# Reshaping a nanobody against the flagellar protein FliS

Target, bacterial FliS: MNIAFARNEYTNTKTNSLSSKAENFEAISFALDQLLNSMQGLRETSDIEQKDSCFEKSLTSIYFLQKCLDFEAGGELAKNLFRVYEFSRQAVLDFVLREKGSENMDKSIEYVTLIKEGWTEIESSL

Starting nanobody (VHH): EVQLVESGGGLVQAGGSLRLSCVASGITISGRMMAWYRQPPGNERDWVATIGKDWTLYADSVKGRFTVSRDNAKNTLYLQMNSLEPEDTATYYCWDRLLSIWGQGTLVTVSS

Here is the predicted structure of the unmutated complex.
Amino acid sequence: MNIAFARNEYTNTKTNSLSSKAENFEAISFALDQLLNSMQGLRETSDIEQKDSCFEKSLTSIYFLQKCLDFEAGGELAKNLFRVYEFSRQAVLDFVLREKGSENMDKSIEYVTLIKEGWTEIESSL
Amino acid sequence: EVQLVESGGGLVQAGGSLRLSCVASGITISGRMMAWYRQPPGNERDWVATIGKDWTLYADSVKGRFTVSRDNAKNTLYLQMNSLEPEDTATYYCWDRLLSIWGQGTLVTVSS
């Protein structure tokens, strides 16, 4: 899988500045919220500049979430999360660049919502 | 007036390389989301590659073979096409996302 998208210094700087467990948890929560809101924005807005902002935020969030996965510690859960995020990435690309796949966008939003709900339950135990 | 003008198409043998250019006038392309699309004979126009401010994206069919880039000083978008296959035969179009403006296209023919 080739993700050359998010090599910008700003994204790497944010990722590299996460140094505590609480800060890492908040960064992942923010990325899940941003991904969900931006995918919903892609479905809802007709303004091309807002759509492009949502497109970039979607892809940046997906890259961050995939990069944060720990396959050694997470095992099959990490692999399954990676696959859901990859499904989301493809859905976003098809929707924006090929103007198709609205069903897959809806499924992606559903899956990311479930992931966010599970993540929120973990956050409440901190 | 905003214009995008593609060039660099032509006939090339399979396995060969071409570099397409898209010269922009009336806008400054630095930082803009721009893309290459292609239309094979008798088929729909399909996405090839996109370049944004500090990122690039490629269709699976061209990943690893094509590279999109730009030269801000020349206000020119490029598509470097390597390891060309007959399936790459198409008219290639440059596109500006924000203004939804297309170039006239440049024909690439890849012979076997």
């Amino acid at each position: 899988m080739n993700i050359a998208f998010a090599r910008n210094e700003y994204t790497n700087t944010k990722t590299n500045s996460l140094s505590s467990k609480a800060e890492n948890f908040e960064a992942i929560s923010f990325a899940l919220d941003q991904l969900l809101n931006s995918m919903q924005g892609l479905r809802e807005t007709s303004d091309i500049e807002q759509k492009d902002s949502c497109f970039e935020k979607s892809l940046t969030s997906i890259y961050f979430l995939q990069k944060c996965l720990d396959f050694e510690a997470g095992g099959e859960l990490a692999k399954n999360l990676f696959r859901v995020y990859e499904f989301s990435r493809q859905a976003v690309l098809d929707f924006v660049l090929r103007e198709k796949g609205s069903e897959n966008m809806d499924k992606s939003i559903e899956y990311v919502t479930l992931i966010k709900e599970g993540w929120t339950e973990i956050e409440s135990s901190l | 007036e905003v214009q995008l003008v593609e060039s660099g198409g032509g006939l090339v043998q399979a396995g060969g390389s071409l570099r397409l250019s898209c010269v922009a006038s009336g806008i400054t392309i630095s930082g803009r989301m721009m893309a290459w699309y292609r239309q094979p004979p008798g088929n729909e126009r399909d996405w090839v590659a996109t370049i944004g401010k500090d990122w690039t994206l490629y269709a699976d069919s061209v990943k690893g073979r094509f590279t999109v880039s730009r030269d801000n000083a020349k206000n020119t978008l490029y598509l470097q096409m390597n390891s060309l296959e007959p399936e790459d035969t198409a008219t290639y179009y440059c596109w500006d996302r924000l203004l939804s403006i297309w170039g006239q296209g440049t024909l690439v023919t890849v012979s076997s």

The site considered here lies on the helices of FliS, in a stretch from Ile48 to Tyr63 and another from Arg89 to Arg98. It mixes acidic, basic and hydrophobic side chains. Residues are numbered sequentially along each chain, without an antibody numbering scheme.

All structures here were modeled, so every effect on binding is a prediction and not a measurement. Each step was compared with the parent sequence, the best design up to that point. The starting nanobody could not be placed reliably on FliS, so its residues had no assignable contacts.

## Step 1: aspartate 54 to arginine, tryptophan 55 to threonine, arginine 97 to glycine

These substitutions reversed a charge and removed an aromatic ring in the nanobody's CDR2 loop, and deleted a long basic side chain from CDR3. The variant ranked worse, and its position on FliS stayed uncertain.

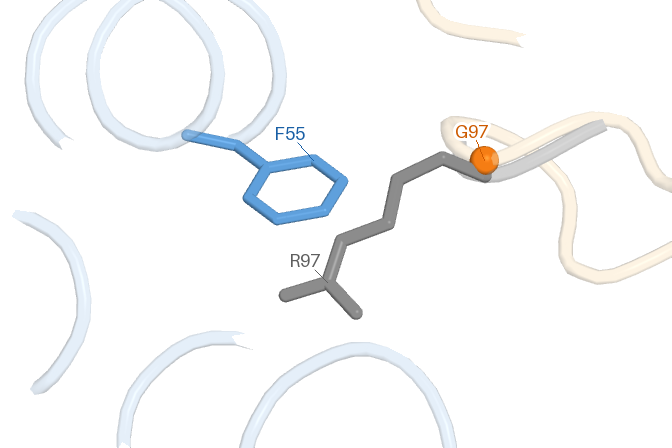
Arginine 97 to glycine near target Phe55, with the parent overlaid on the variant's pose; in close-ups, old side chains are gray, new ones orange and target residues blue. The close-ups each come from a single predicted structure, whose polar contacts are dashed; the description keeps to bonds found in a majority of the models.

## Step 2: aspartate 54 to serine, leucine 57 to lysine

Here CDR2 lost a negative charge and traded a hydrophobic side chain for a positive one. Predicted binding was reduced, with no dependable interface to explain why.

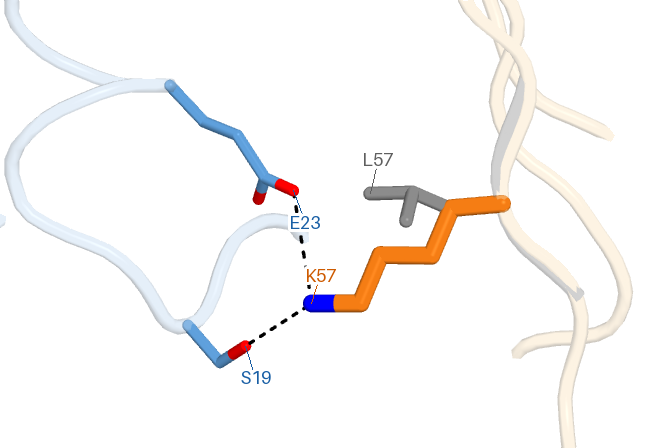
Leucine 57 to lysine near target Ser19 and Glu23, with the parent overlaid on the variant's pose.

## Step 3: threonine 28 to asparagine, aspartate 54 to serine

A polar swap in CDR1 accompanied the same serine in CDR2. The pair ranked below the parent sequence and left the binding mode unresolved.

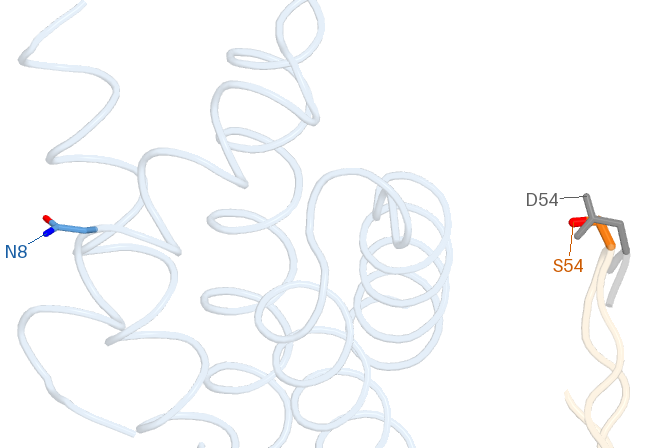
Aspartate 54 to serine near target Asn8.

## Step 4: tryptophan 55 to histidine, leucine 57 to methionine

CDR2 received a smaller, more polar ring and a more flexible hydrophobic chain. Together they were predicted to destabilize the complex, whose geometry remained in doubt.

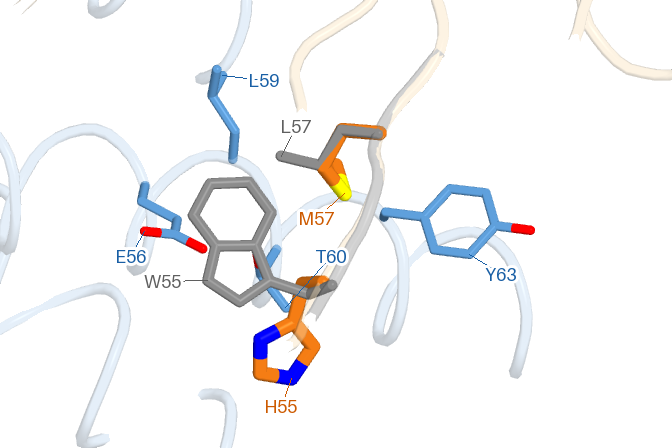
Tryptophan 55 to histidine and leucine 57 to methionine near target Glu56, Leu59, Thr60 and Tyr63, with the parent overlaid on the variant's pose.

## Step 5: threonine 50 to methionine, tryptophan 55 to leucine, arginine 97 to threonine

This step put two aliphatic side chains into CDR2 and removed a positive charge from CDR3. It ranked worse, again without a trustworthy placement.

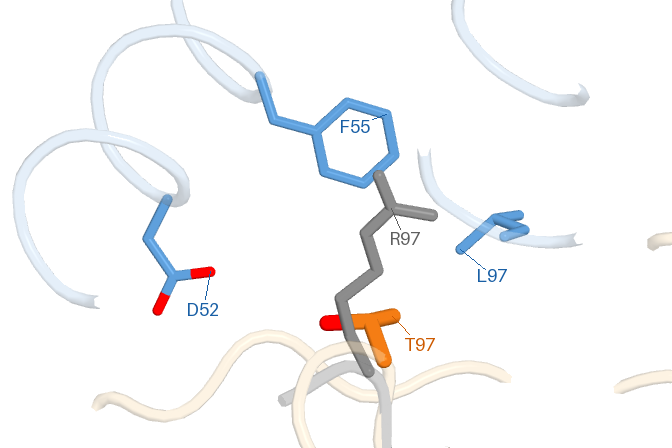
Arginine 97 to threonine near target Asp52, Phe55 and Leu97, with the parent overlaid on the variant's pose.

## Step 6: methionine 33 to serine, arginine 97 to glutamate

CDR1 gave up a hydrophobic side chain while a CDR3 charge was reversed. Predicted binding fell, and the model was too uncertain to implicate either substitution.

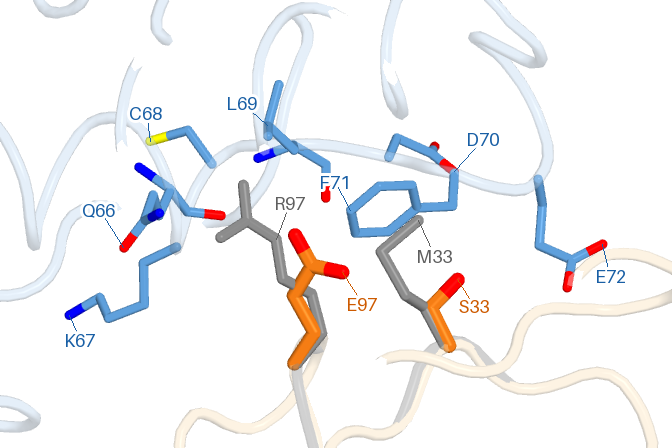
Methionine 33 to serine and arginine 97 to glutamate near target Gln66 through Glu72, with the parent overlaid on the variant's pose.

## Step 7: tryptophan 55 to asparagine, leucine 98 to glycine

Both substitutions removed hydrophobic bulk, one from CDR2 and one from CDR3. The result ranked worse and found no clear place on the target.

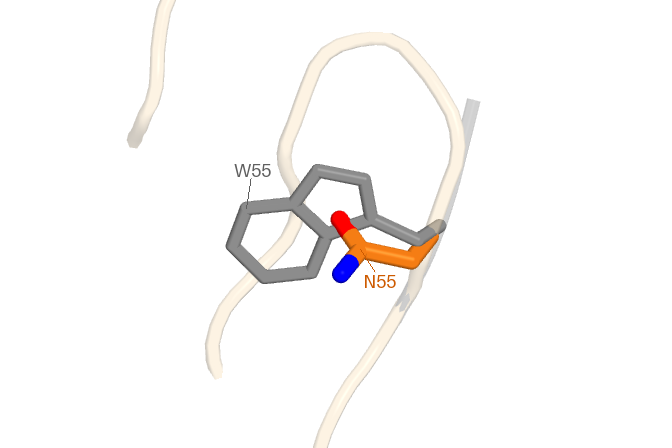
Tryptophan 55 to asparagine, with the parent overlaid on the variant's pose and no target residue near enough to draw.

## Step 8: aspartate 54 to tryptophan

A large aromatic side chain replaced a small acidic one in CDR2. This was predicted to destabilize the complex, and no credible contacts emerged.

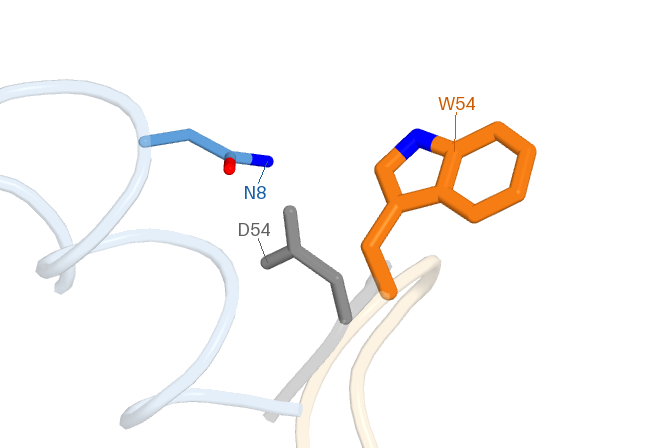
Aspartate 54 to tryptophan near target Asn8.

## Step 9: threonine 56 to isoleucine, arginine 97 to threonine

CDR2 became more hydrophobic and CDR3 less positive. The variant ranked worse, with its orientation still undetermined, so the starting nanobody remained the parent sequence.

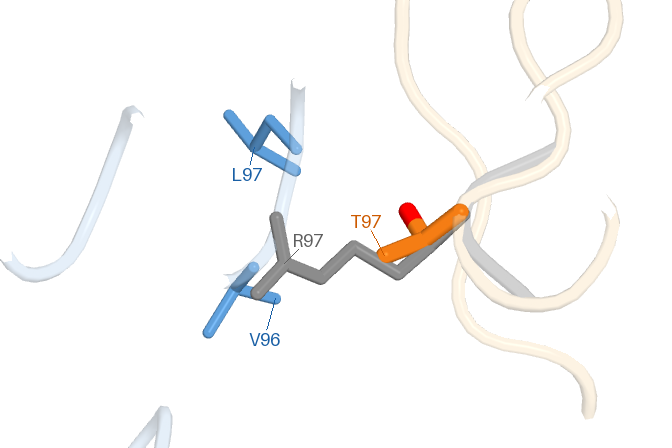
Arginine 97 to threonine near target Val96 and Leu97, with the parent overlaid on the variant's pose.

## Step 10: glycine 52 to phenylalanine

This substitution added an aromatic ring at a CDR2 position that had no side chain. Predicted binding was greatly improved, and the variant became the parent sequence.

The nanobody now had a well-defined pose, with its Phe52 resting against target Phe55 and Glu56. The ring probably provided an anchor by covering the target's aromatic surface and the carbon atoms of the glutamate. Replacing glycine may also have stiffened the loop.

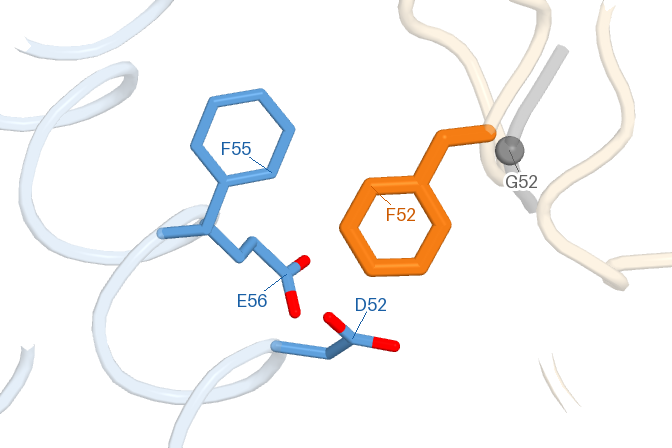
Glycine 52 to phenylalanine with target Asp52, Phe55 and Glu56.

## Step 11: leucine 57 to aspartate

The nanobody's Leu57, in CDR2, lay against a hydrophobic patch formed by target Phe55, Leu59 and Leu93. With aspartate there, the design ranked far worse and lost its defined pose. In this version of the loop, the likely cost was giving up hydrophobic contact and bringing a charge toward a nonpolar surface.

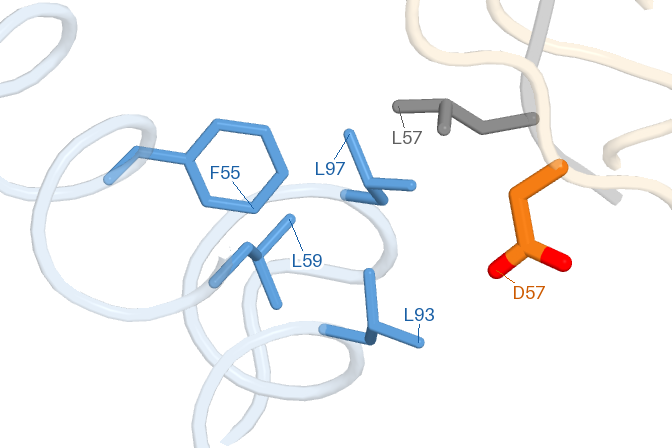
Leucine 57 to aspartate with target Phe55, Leu59, Leu93 and Leu97.

## Step 12: phenylalanine 52 to aspartate, lysine 53 to arginine, alanine 59 to proline

In CDR2, Phe52 touched target Phe55 and Glu56, Lys53 formed a salt bridge with that glutamate, and Ala59 only grazed target Arg98. The three substitutions were predicted to destabilize the complex severely, and the nanobody could no longer be placed reliably.

Exchanging the ring for an acid beside target Glu56 is a plausible cause, given step 10. The arginine and proline may have contributed too.

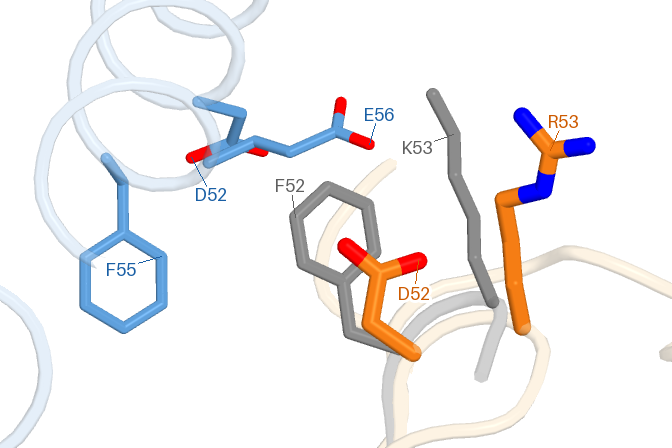
Phenylalanine 52 to aspartate and lysine 53 to arginine near target Asp52, Phe55 and Glu56, with the variant overlaid on the parent's pose.

## Step 13: threonine 28 to asparagine, leucine 57 to aspartate

The nanobody's Thr28 made no consistent contact with FliS, while its Leu57 sat on the hydrophobic patch. Predicted binding was sharply reduced and the pose became uncertain. As in step 11, aspartate was the likely problem, and the CDR1 asparagine did not compensate.

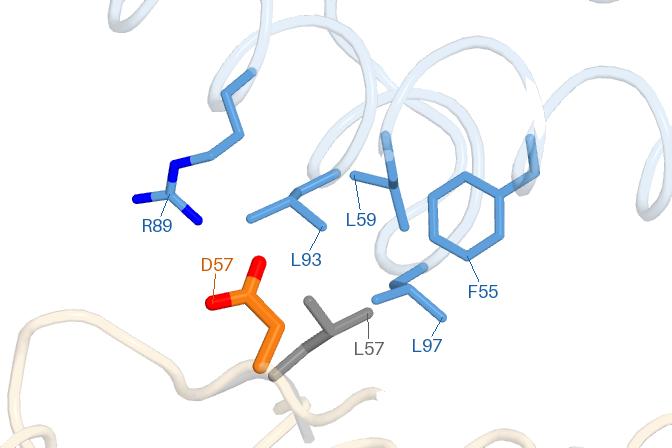
Leucine 57 to aspartate near target Phe55, Leu59, Arg89, Leu93 and Leu97, with the variant overlaid on the parent's pose.

## Step 14: threonine 28 to asparagine, tryptophan 55 to isoleucine, leucine 57 to aspartate

This step combined the previous pair with a substitution at the nanobody's Trp55, which leaned on target Leu59 and Thr60. The variant ranked better than the parent sequence, and all three substitutions were carried forward.

Ile55 kept the tryptophan's partners and also reached target Glu56 and Tyr63. Asp57 still touched target Leu93, but now formed a salt bridge with target Arg89 and a hydrogen bond to target Tyr63. Asn28 made no lasting contact. Elsewhere, the nanobody's Met33 moved from target Asp52 to Leu97, its Thr50 also met Leu97, and its Trp47 reached Leu93.

Only isoleucine 55 separated this design from step 13, so it made the difference in this background. The smaller side chain probably let the loop settle where the aspartate could find polar partners. A charge that was costly in one setting could thus be accommodated when a neighbor changed.

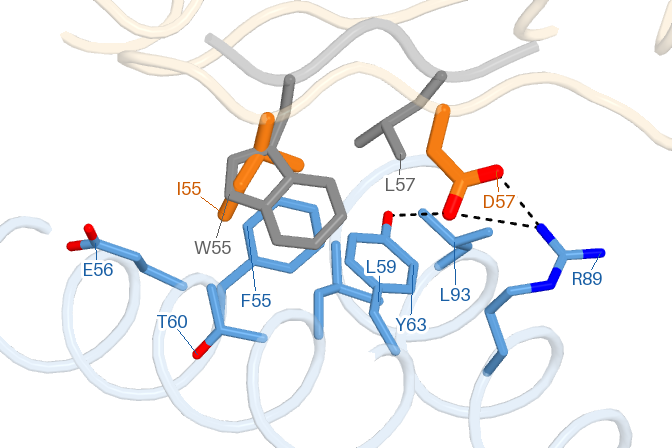
Tryptophan 55 to isoleucine and leucine 57 to aspartate with target Phe55, Glu56, Leu59, Thr60, Tyr63, Arg89 and Leu93.

## Step 15: aspartate 54 to serine, aspartate 57 to glutamate

In CDR2, Asp54 had no steady partner, whereas Asp57 engaged target Tyr63, Arg89 and Leu93. Predicted binding was improved, making this the new parent sequence.

Ser54 also stayed clear of FliS, and Glu57 kept the hydrogen bond, the salt bridge and the leucine contact. The nanobody's Ile55 lost touch with target Tyr63. Its Asp60 gave up a salt bridge to target Arg89 but also escaped the like charge of target Glu86. Glutamate's longer reach may have suited the site, although the contacts offer no clear explanation and neither substitution was tested alone.

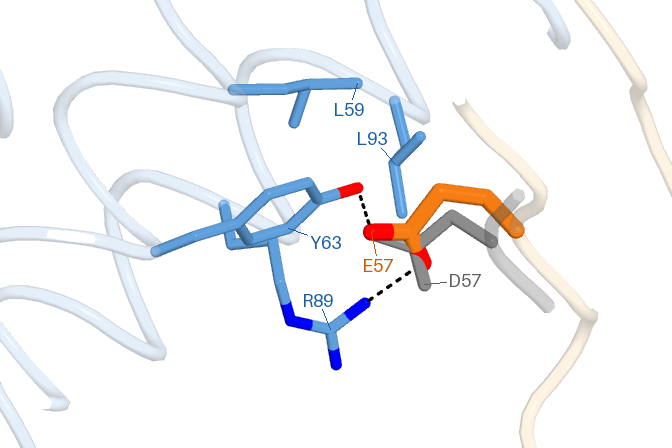
Aspartate 57 to glutamate with target Leu59, Tyr63, Arg89 and Leu93.

## Step 16: lysine 53 to isoleucine

The nanobody's Lys53 lay along target Glu56 and paired with its charge. Isoleucine ranked worse. It only brushed the glutamate, and the nearby Ile55 lost contact with target Thr60. The missing salt bridge was the likeliest reason, since a short nonpolar chain cannot balance an acid.

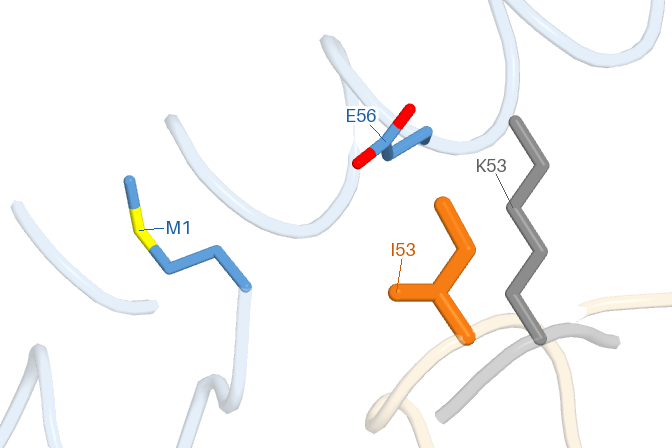
Lysine 53 to isoleucine with target Met1 and Glu56.

## Step 17: arginine 97 to aspartate, leucine 98 to tyrosine

In CDR3, Arg97 touched target Ile48 and formed a salt bridge with target Asp52, while Leu98 contacted target Glu49. Predicted binding was essentially unchanged, and the parent sequence was kept.

The new aspartate faced a like charge in target Asp52. The tyrosine, however, touched target Ile48 and Glu49 and hydrogen-bonded to the latter. A loss and a gain may have canceled, or this part of the interface may simply contribute little.

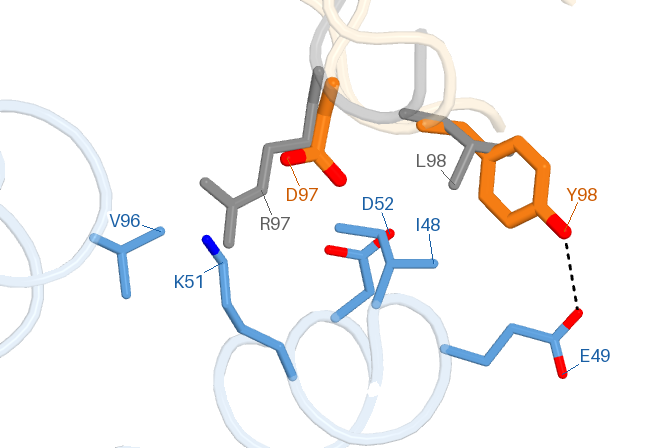
Arginine 97 to aspartate and leucine 98 to tyrosine with target Ile48, Glu49, Lys51, Asp52 and Val96.

## Step 18: leucine 98 to glycine

This substitution removed the CDR3 side chain that rested against target Glu49. The variant ranked about level with the parent sequence and was not adopted. Glycine made no steady contact, which suggests that the leucine had added little.

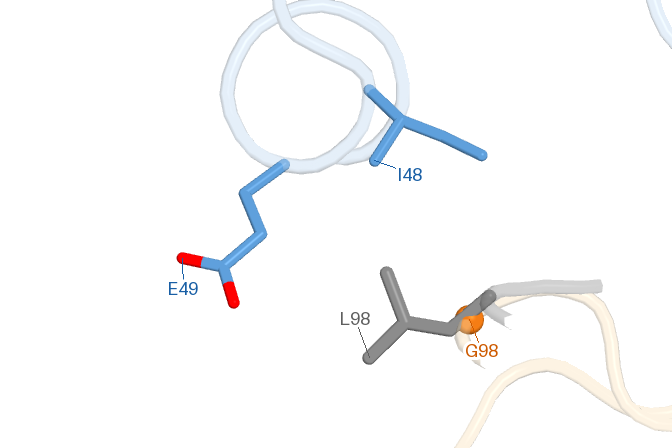
Leucine 98 to glycine with target Ile48 and Glu49.

## Step 19: glutamate 57 to isoleucine

The nanobody's Glu57 linked target Arg89 and Tyr63 while touching Leu93. Replacing it was predicted to destabilize the complex strongly.

Isoleucine turned to target Phe55, Leu59 and Leu93, the patch that leucine had once occupied. The nanobody's Ile55 lost target Leu59 and Thr60, and its Met33 slid from target Leu97 back to Asp52. With isoleucine at 55, the loop apparently relied on the polar links at 57 to stay in position, and hydrophobic contact could not replace them.

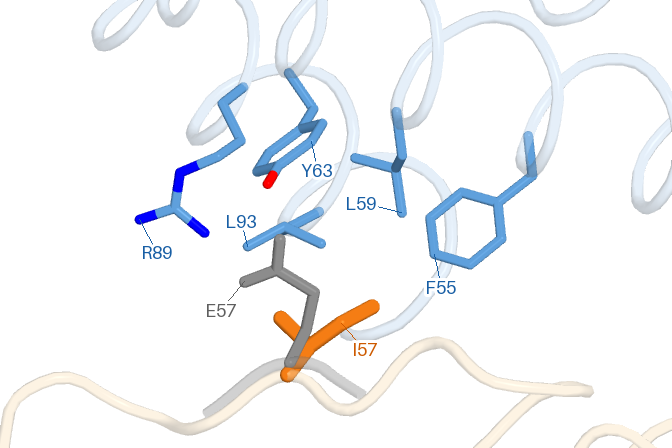
Glutamate 57 to isoleucine with target Phe55, Leu59, Tyr63, Arg89 and Leu93.

## The best design

The design from step 15 was best overall, ranking far better than the start with a confidently modeled interface. It carried threonine 28 to asparagine, glycine 52 to phenylalanine, aspartate 54 to serine, tryptophan 55 to isoleucine and leucine 57 to glutamate.

Final nanobody: EVQLVESGGGLVQAGGSLRLSCVASGINISGRMMAWYRQPPGNERDWVATIFKSITEYADSVKGRFTVSRDNAKNTLYLQMNSLEPEDTATYYCWDRLLSIWGQGTLVTVSS

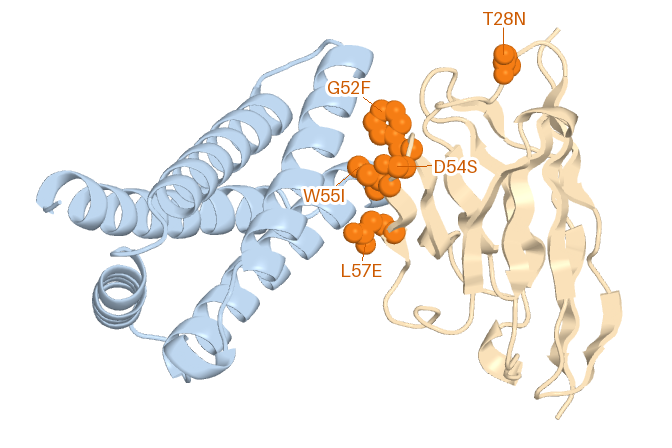
The whole final complex, with FliS pale blue, the nanobody pale orange and side chains that differ from the start as orange spheres.

## What the predictions favor against FliS

The predictions favor an interface led by CDR2. They call for an aromatic ring at nanobody position 52, against target Asp52, Phe55 and Glu56, and a positive side chain at 53 to pair with target Glu56. They also favor a compact hydrophobic residue at 55, over target Leu59 and Thr60, together with an acid at 57 that reaches target Arg89 and Tyr63.

Around that core, the nanobody's Met33, Trp47 and Thr50 covered target Leu97 in the model. Framework Tyr37 hydrogen-bonded to that leucine's backbone, and framework Asp46 paired with target Arg98. None of these contacts was tested individually. Nanobody positions 28 and 54 made no steady contact, 98 tolerated losing its side chain, and the value of the salt bridge at 97 remained unsettled.

The changes to avoid are losing the ring at 52, removing the positive charge at 53, and mismatching 55 and 57. Aspartate at 57 fared poorly alongside tryptophan at 55, as did isoleucine at 57 alongside isoleucine at 55, so these two positions are best chosen as a pair.